# Nanobody substitutions at the surface of a PemK-like protein

The target was a PemK-like protein from Bacillota, possibly a single domain of it. Its site combined acidic side chains on strands and loops with an arginine and a stretch rich in tyrosine and histidine. The binder was a 113-residue nanobody. All structures and binding outcomes below were computed, and none was measured.

Target sequence: MDLEIGQVISARIRFNNFGLKSSSKHPYLIVGIDEELRTVEIAQLDSLQGKEYKAAMRCNKVIFCDEPIETVIDRDSYVQLDNTFRVELYDGLTRYRRQTDKLSEEKLKDVLKSYRSYHEVHHIDENKQVYMDRGEFENLQNT

Starting nanobody: QVQLQESGGGLVQPGGSLRLSCAASGTTFIMYVAGWYRQAPGKERELVASIISPSKLKYAESVEGRFTISRDNVKNTLYLQMNSLKPEDTAMYYCRDSFRNSWGQGTQVTVSS

Here is the predicted structure of the unmutated complex.
Amino acid sequence: MDLEIGQVISARIRFNNFGLKSSSKHPYLIVGIDEELRTVEIAQLDSLQGKEYKAAMRCNKVIFCDEPIETVIDRDSYVQLDNTFRVELYDGLTRYRRQTDKLSEEKLKDVLKSYRSYHEVHHIDENKQVYMDRGEFENLQNT
Amino acid sequence: QVQLQESGGGLVQPGGSLRLSCAASGTTFIMYVAGWYRQAPGKERELVASIISPSKLKYAESVEGRFTISRDNVKNTLYLQMNSLKPEDTAMYYCRDSFRNSWGQGTQVTVSS
Repeated sequence: MDLEIGQVISARIRFNNFGLKSSSKHPYLIVGIDEELRTVEIAQLDSLQGKEYKAAMRCNKVIFCDEPIETVIDRDSYVQLDNTFRVELYDGLTRYRRQTDKLSEEKLKDVLKSYRSYHEVHHIDENKQVYMDRGEFENLQNT
Repeated sequence: QVQLQESGGGLVQPGGSLRLSCAASGTTFIMYVAGWYRQAPGKERELVASIISPSKLKYAESVEGRFTISRDNVKNTLYLQMNSLKPEDTAMYYCRDSFRNSWGQGTQVTVSS
């Protein structure tokens, strides 16, 4: 399996356990991989452009696209630390990678630290504790 | 930091039952993805049961139908009900919060005739 933490996938997903689904593909940062449970944990990425106020929110972690120049994002972005999902780990999941590169090591380390710290003191409502198996995930991409 | 404390292990005869508990402290939230693992002497640690989401549970084949994982969100406690215990279930049982990659210290289960 060639997926790695710090890569970005572009996909449609289910947002909650009421069935709300994305209408278009969106980028997600891989923040966790559990080989034994066969799960991949992803967190939503968004552009900061026109949304600079998002940088001050505790649930968001800013990633600047330069110093060093990043390849997996093309503009200053933020990770939504509170908007995360799990997908079944399967070989075909690599089709949805934006590319094979990862977020730079230092920025990835910083994002993961923020992610863990956020979830030490905040909880995700059960409605948003989403898991998509391979069948559901693939179906979402084809509709 | 999440602190996990297992309890409920002990010595039991084949065919008996035990209920393991894993209390989470140091946080005000529920373990999102949590499970039980076990390790017998000289063997690799293996998954026993996990809650991956509110609607997705996973069990090892060797325990399916005999063990039941559950969670009490009010008490922030994970449970493993173990029925029809066999000598091969003898192991140290560990609670894991997979979301935070935190482990408990373990509780010994010994099934002996």

Numbering is sequential along each chain and follows no antibody scheme. At the start, binder CDR1 touched target R86, E120, H122–I124 and Q129. CDR2 lay against target T39, E126, Q129 and Y131, while CDR3 reached target D34, E41, Y115 and H119. Each design was made from the running best and compared with it.

Design 1. Swapped into CDR3, S98R left predicted binding about the same. The serine had only grazed target D34 and L37, whereas the arginine packed on L37 and formed salt bridges with D34 and E36. Binder Y32 meanwhile lost its hydrogen bonds to the target backbone, possibly offsetting the new charge pairs. The substitution was not kept.

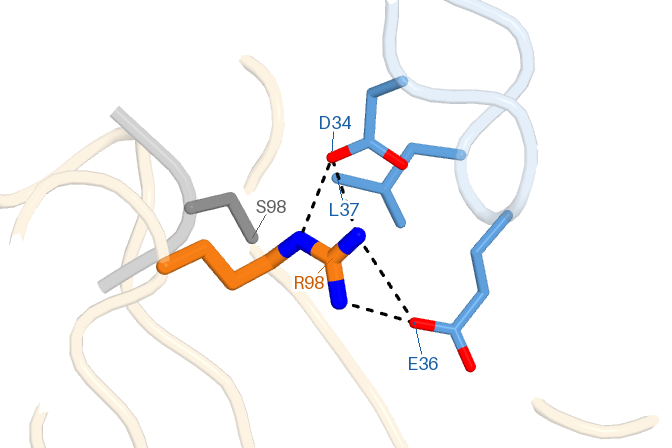
S98R beside target D34, E36 and L37, with the old side chain gray, the new one orange and target residues blue. The close-ups each come from a single predicted structure, whose polar contacts are dashed; the text counts only contacts that most of the models share.

Design 2. M31Y/Y32F, in CDR1, produced a loss in predicted binding. Binder Y32 had hydrogen-bonded to the backbone of target H122 and I124 and packed on H123, I124 and Q129. Lacking the hydroxyl, F32 kept only the Q129 packing, which binder Y31 also brushed. The thinner contact may explain the loss, and the pair was dropped.

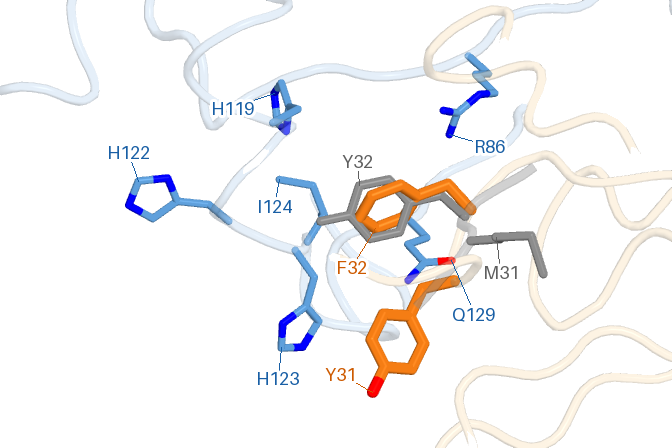
M31Y/Y32F near target H122, H123, I124 and Q129.

Design 3. F29N/M31Y, also in CDR1, appeared in the model to improve binding. Binder F29 had packed on target E120, while the smaller, polar N29 packed on and hydrogen-bonded to target H123. Binder Y31 lightly touched target E41, R86, Y115 and I124, where methionine had made no steady contact. Neither substitution was isolated, and the pair became the running best despite losing binder Y32's hydrogen bonds to the target backbone.

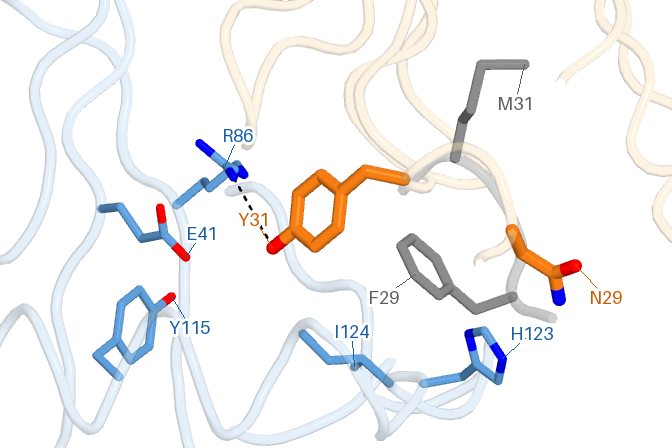
F29N/M31Y near target R86, Y115, H123 and I124, with the old binder laid onto the new pose.

Design 4. For V33Q/I52Y/F99E, spanning all three CDRs, predicted binding worsened greatly. Binder Q33 and Y52 added hydrogen bonds to target T39 and the L37 backbone, respectively. Binder F99 had packed on target Y115, R116 and H119. Its replacement formed a salt bridge with target R86 but put a negative charge near target E41. Repulsion and lost packing may have outweighed the new bonds, and the set was discarded.

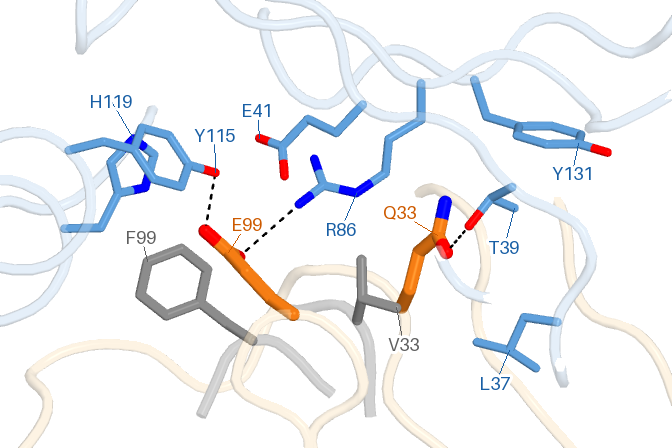
V33Q and F99E among target T39, E41, R86, Y115 and H119.

Design 5. By the model's reckoning, V33A/F99L, in CDR1 and CDR3, was a weaker binder than the running best. Alanine gave up most of valine's packing on target R86, and leucine kept target Y115 and H119 but lost R116. Both smaller side chains may have left the interface less well filled. Neither was kept.

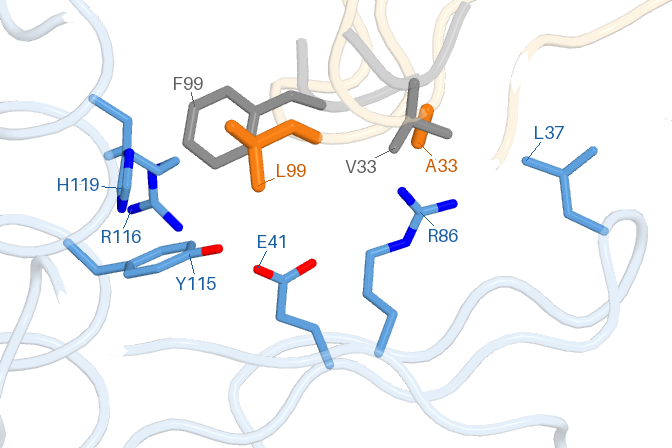
V33A/F99L near target R86, Y115, R116 and H119.

Design 6. Given K56Y, in CDR2, the model expected improved binding. Lysine and tyrosine both packed on target Y131, so the contacts alone did not explain the gain. A rigid ring plausibly offered that aromatic side chain a better surface than a flexible, charged chain did. The running best now carried F29N/M31Y/K56Y.

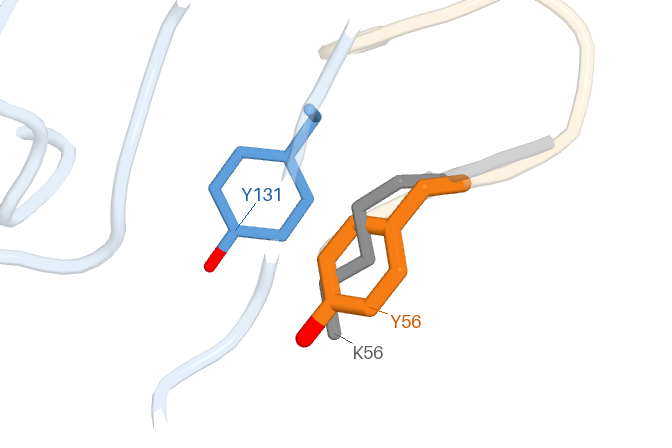
K56Y against target Y131.

Design 7. Swapped into CDR1 and CDR3, Y32F/R100T impaired predicted binding. In the running best, binder Y32 hydrogen-bonded to target R86 and packed on I124 and Q129, and binder R100 formed a salt bridge with target E120. Neither replacement made steady contact, so either loss could have been responsible. The pair was dropped.

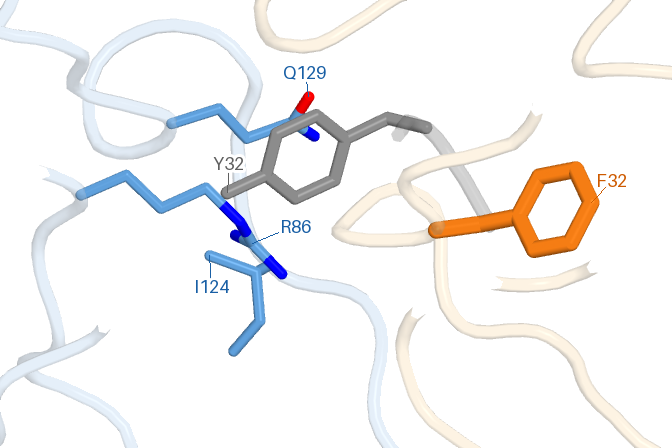
Y32F near target R86, I124 and Q129.

Design 8. Y32D/P54E, in CDR1 and CDR2, brought a large predicted loss. Binder D32 traded tyrosine's contacts for a salt bridge with target R86, but sat close to target E41. Binder P54 had packed on target E126 and Q129, and glutamate there placed a like charge beside E126. Both acids probably met repulsion, and neither was retained.

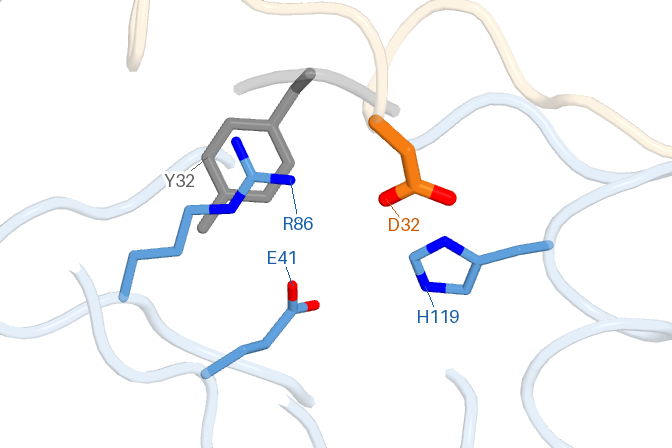
Y32D near target E41 and R86, with the old binder laid onto the new pose.

Design 9. Y31M/Y32R/S53R, in CDR1 and CDR2, appeared in the model to compromise binding severely. Binder M31 lost tyrosine's light contacts, and R32 left target R86, I124 and Q129 for H119. Binder R53 packed on target Q129, V130 and Y131, more extensively than serine had. Neither arginine found an acidic partner, which may have made their charges costly to accommodate. The set was not kept.

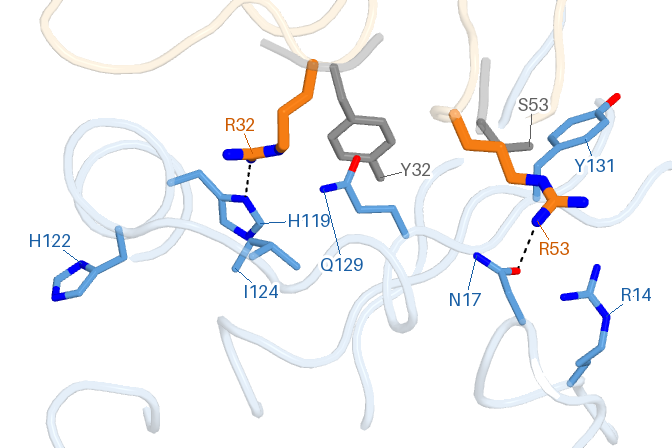
Y32R and S53R near target H119, I124, Q129 and Y131.

Design 10. With V33F alone, in CDR1, predicted binding fell sharply. Both side chains packed on target R86, and the contacts gave no clear cause. The ring may have been too bulky for the space valine occupied, and valine was retained.

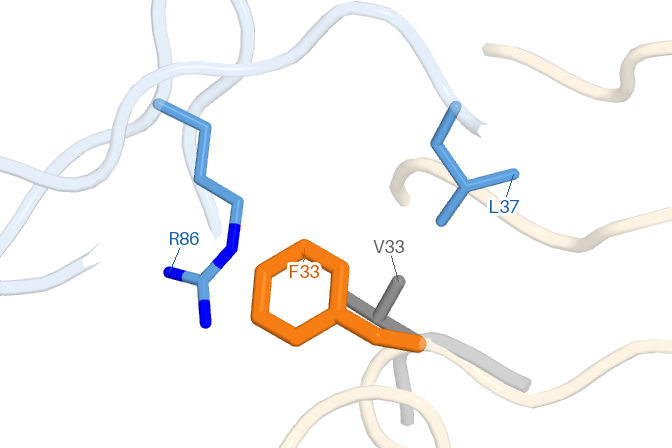
V33F beside target L37 and R86.

Design 11. The model rated V33I/R96H, in CDR1 and CDR3, a far weaker binder than the running best. Isoleucine still packed on target R86. The shorter, largely uncharged histidine lost arginine's salt bridge with target D34, and binder framework R45 lost its own with target E36. These losses were a plausible cause, although the extra bulk of isoleucine could also have contributed. Both substitutions were dropped.

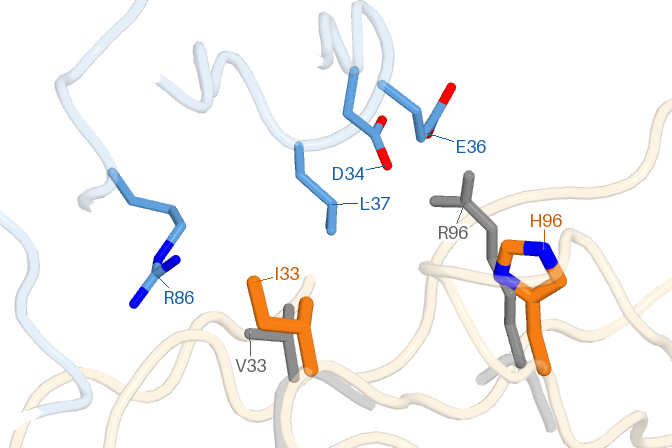
V33I/R96H near target D34, E36, L37 and R86.

Design 12. Given S50N/R100H, in CDR2 and CDR3, the model expected greatly diminished binding. Binder N50 packed on target L37, which serine had only brushed, while H100 scarcely reached target E120. The missing salt bridge may have mattered, as may an amide pressed against leucine. The running best stood.

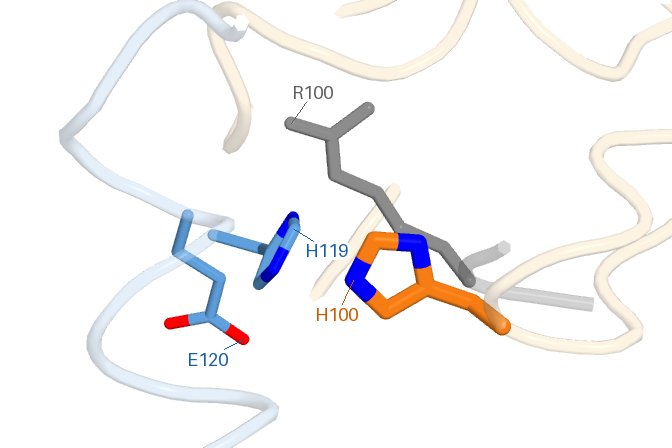
R100H near target H119 and E120.

Design 13. Swapped into CDR3, R96G impaired predicted binding. The salt bridge with target D34 disappeared and the pose shifted, with binder Y32 and V33 losing their contacts with target R86. This single substitution suggested that the arginine helped hold the nanobody in position, and R96 was retained.

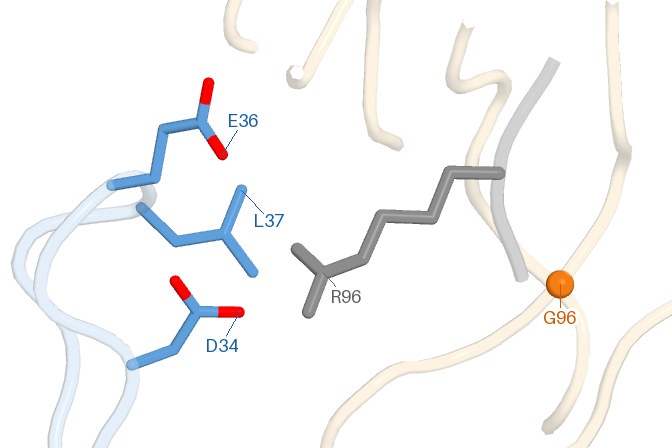
R96G near target D34, E36 and L37.

Design 14. V33W/P54Y/F99I, across all three CDRs, gave a large predicted loss. The model could not place the binder reliably, so no new contacts could be assigned. The old side chains had packed on target R86, E126, Q129 and the Y115–H119 helix. Crowding by tryptophan would be consistent with V33F, but remained conjecture. The set was discarded.

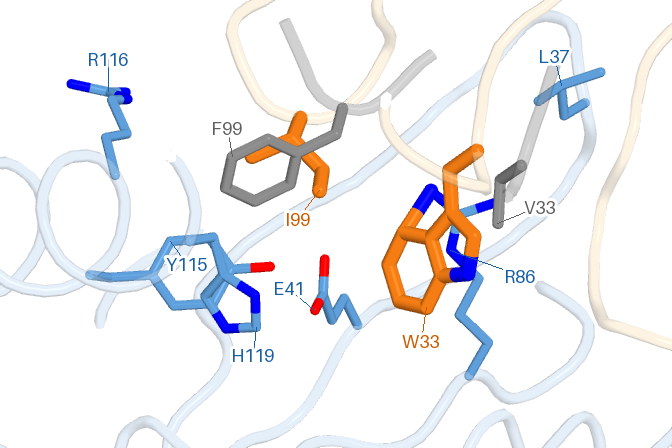
V33W and F99I near target R86, Y115, R116 and H119.

Design 15. Y31F, in CDR1, appeared about neutral for predicted binding. Phenylalanine lost tyrosine's faint contacts with target E41, R86, H119 and I124, while binder Y32 exchanged its hydrogen bond to target R86 for bonds to H123 and the I124 backbone. The hydroxyl at position 31 seemed dispensable in this background, but the running best kept Y31.

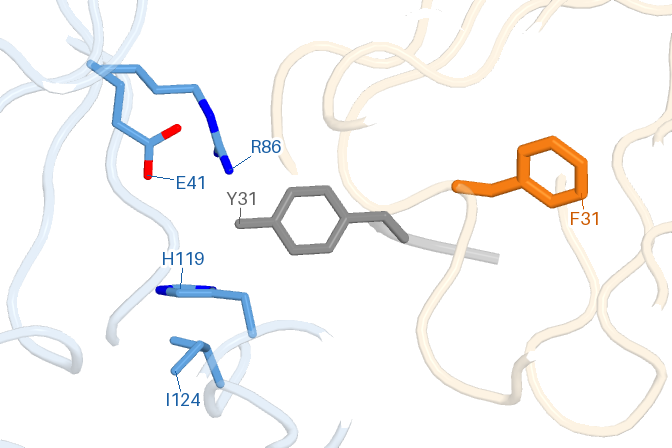
Y31F near target E41, R86, H119 and I124.

Design 16. For Y32F/S53N/F99L, spanning all three CDRs, predicted binding improved. Binder F32 left target R86, I124 and Q129 to pack on Y115 and H119, while L99 kept Y115 and R116 but released H119. Binder N53 hydrogen-bonded to the backbone of target Q129, a residue serine had only grazed. Binder N29 also gained bonds to the backbone of target H119 and H122.

Y32F and F99L had each appeared in designs predicted to be weaker. Here the smaller leucine may have made room for the ring, although no substitution could be credited alone. All three entered the running best.

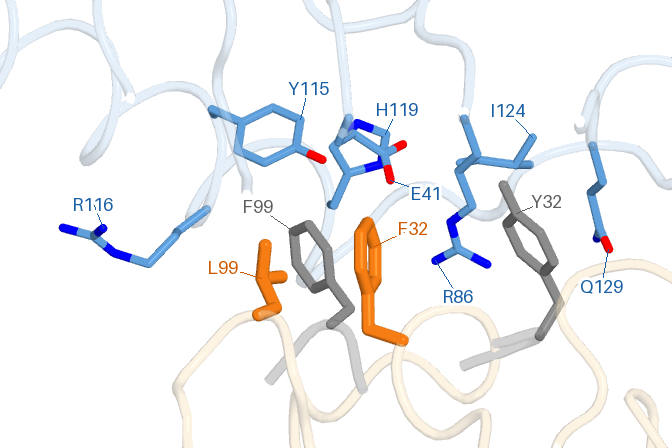
Y32F and F99L near target R86, Y115, R116 and H119.

Design 17. By the model's reckoning, S98R in CDR3 now gave a far weaker binder than the running best. Unlike serine, arginine formed a salt bridge with target D34 and packed on L37. However, binder R96 lost its bridge to D34, and the backbone of binder Y31 lost its hydrogen bond to target R86. The arginines may have competed in this background, whereas in design 1 R98 also reached target E36 and displaced no salt bridge. Serine was retained.

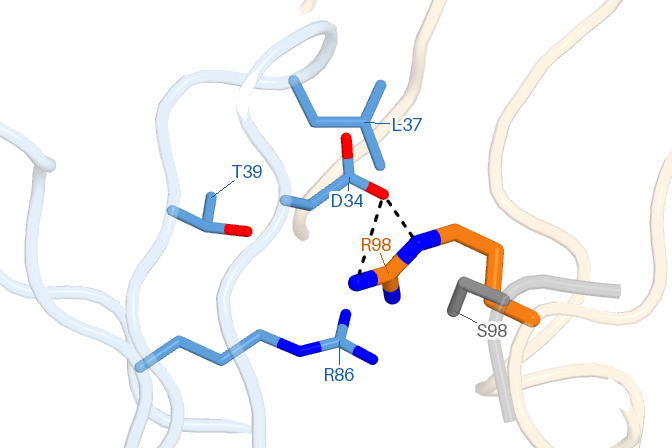
S98R near target D34, L37 and R86.

Design 18. Given L99I, in CDR3, the model expected much diminished binding. Isoleucine packed on target H119 instead of Y115 and R116, and the pose shifted. Binder N29 lost both hydrogen bonds to the target backbone, and binder Y31 lost its backbone bond to target R86. Branching nearer the main chain probably fitted this helix poorly, and leucine was retained.

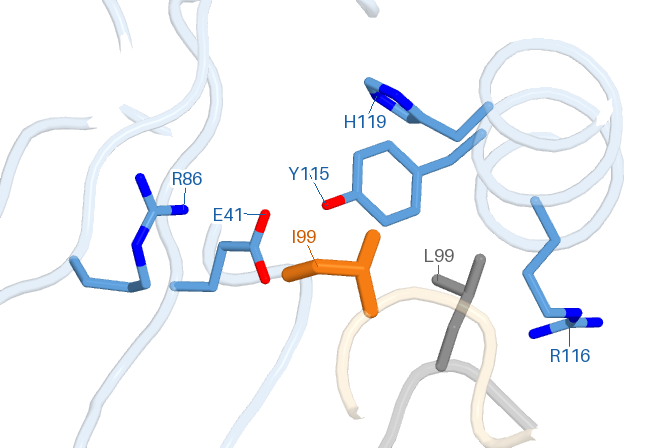
L99I near target Y115, R116 and H119.

Design 16 was the best overall, carrying F29N/M31Y/Y32F/S53N/K56Y/F99L. It was predicted to bind far better than the starting nanobody, with a confidently modelled interface.

Final nanobody: QVQLQESGGGLVQPGGSLRLSCAASGTTNIYFVAGWYRQAPGKERELVASIINPSYLKYAESVEGRFTISRDNVKNTLYLQMNSLKPEDTAMYYCRDSLRNSWGQGTQVTVSS

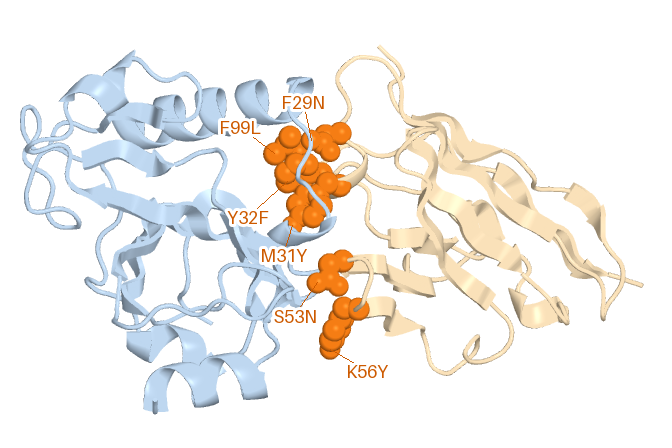
The final complex, with the target pale blue, the binder pale orange and side chains that differ from the start as orange spheres.

The predictions favored tyrosine at binder position 56 against target Y131, and arginine at 96 paired with target D34. Arginine at 100, paired with target E120, was supported only by combined substitutions. The target's Y115–H119 helix suited hydrophobic packing from binder F32 and L99 as a combination. The best design also used asparagines at 29 and 53 to reach the target backbone, and tyrosine at 31 against target R86, I124 and Q129.

The predictions disfavored bulk at binder position 33, where no design replacing valine matched the running best, and isoleucine at 99. They also disfavored designs that placed acids near target E41 or E126, added unpaired arginines, or displaced binder R96 from target D34. An added salt bridge was never enough by itself to improve predicted binding.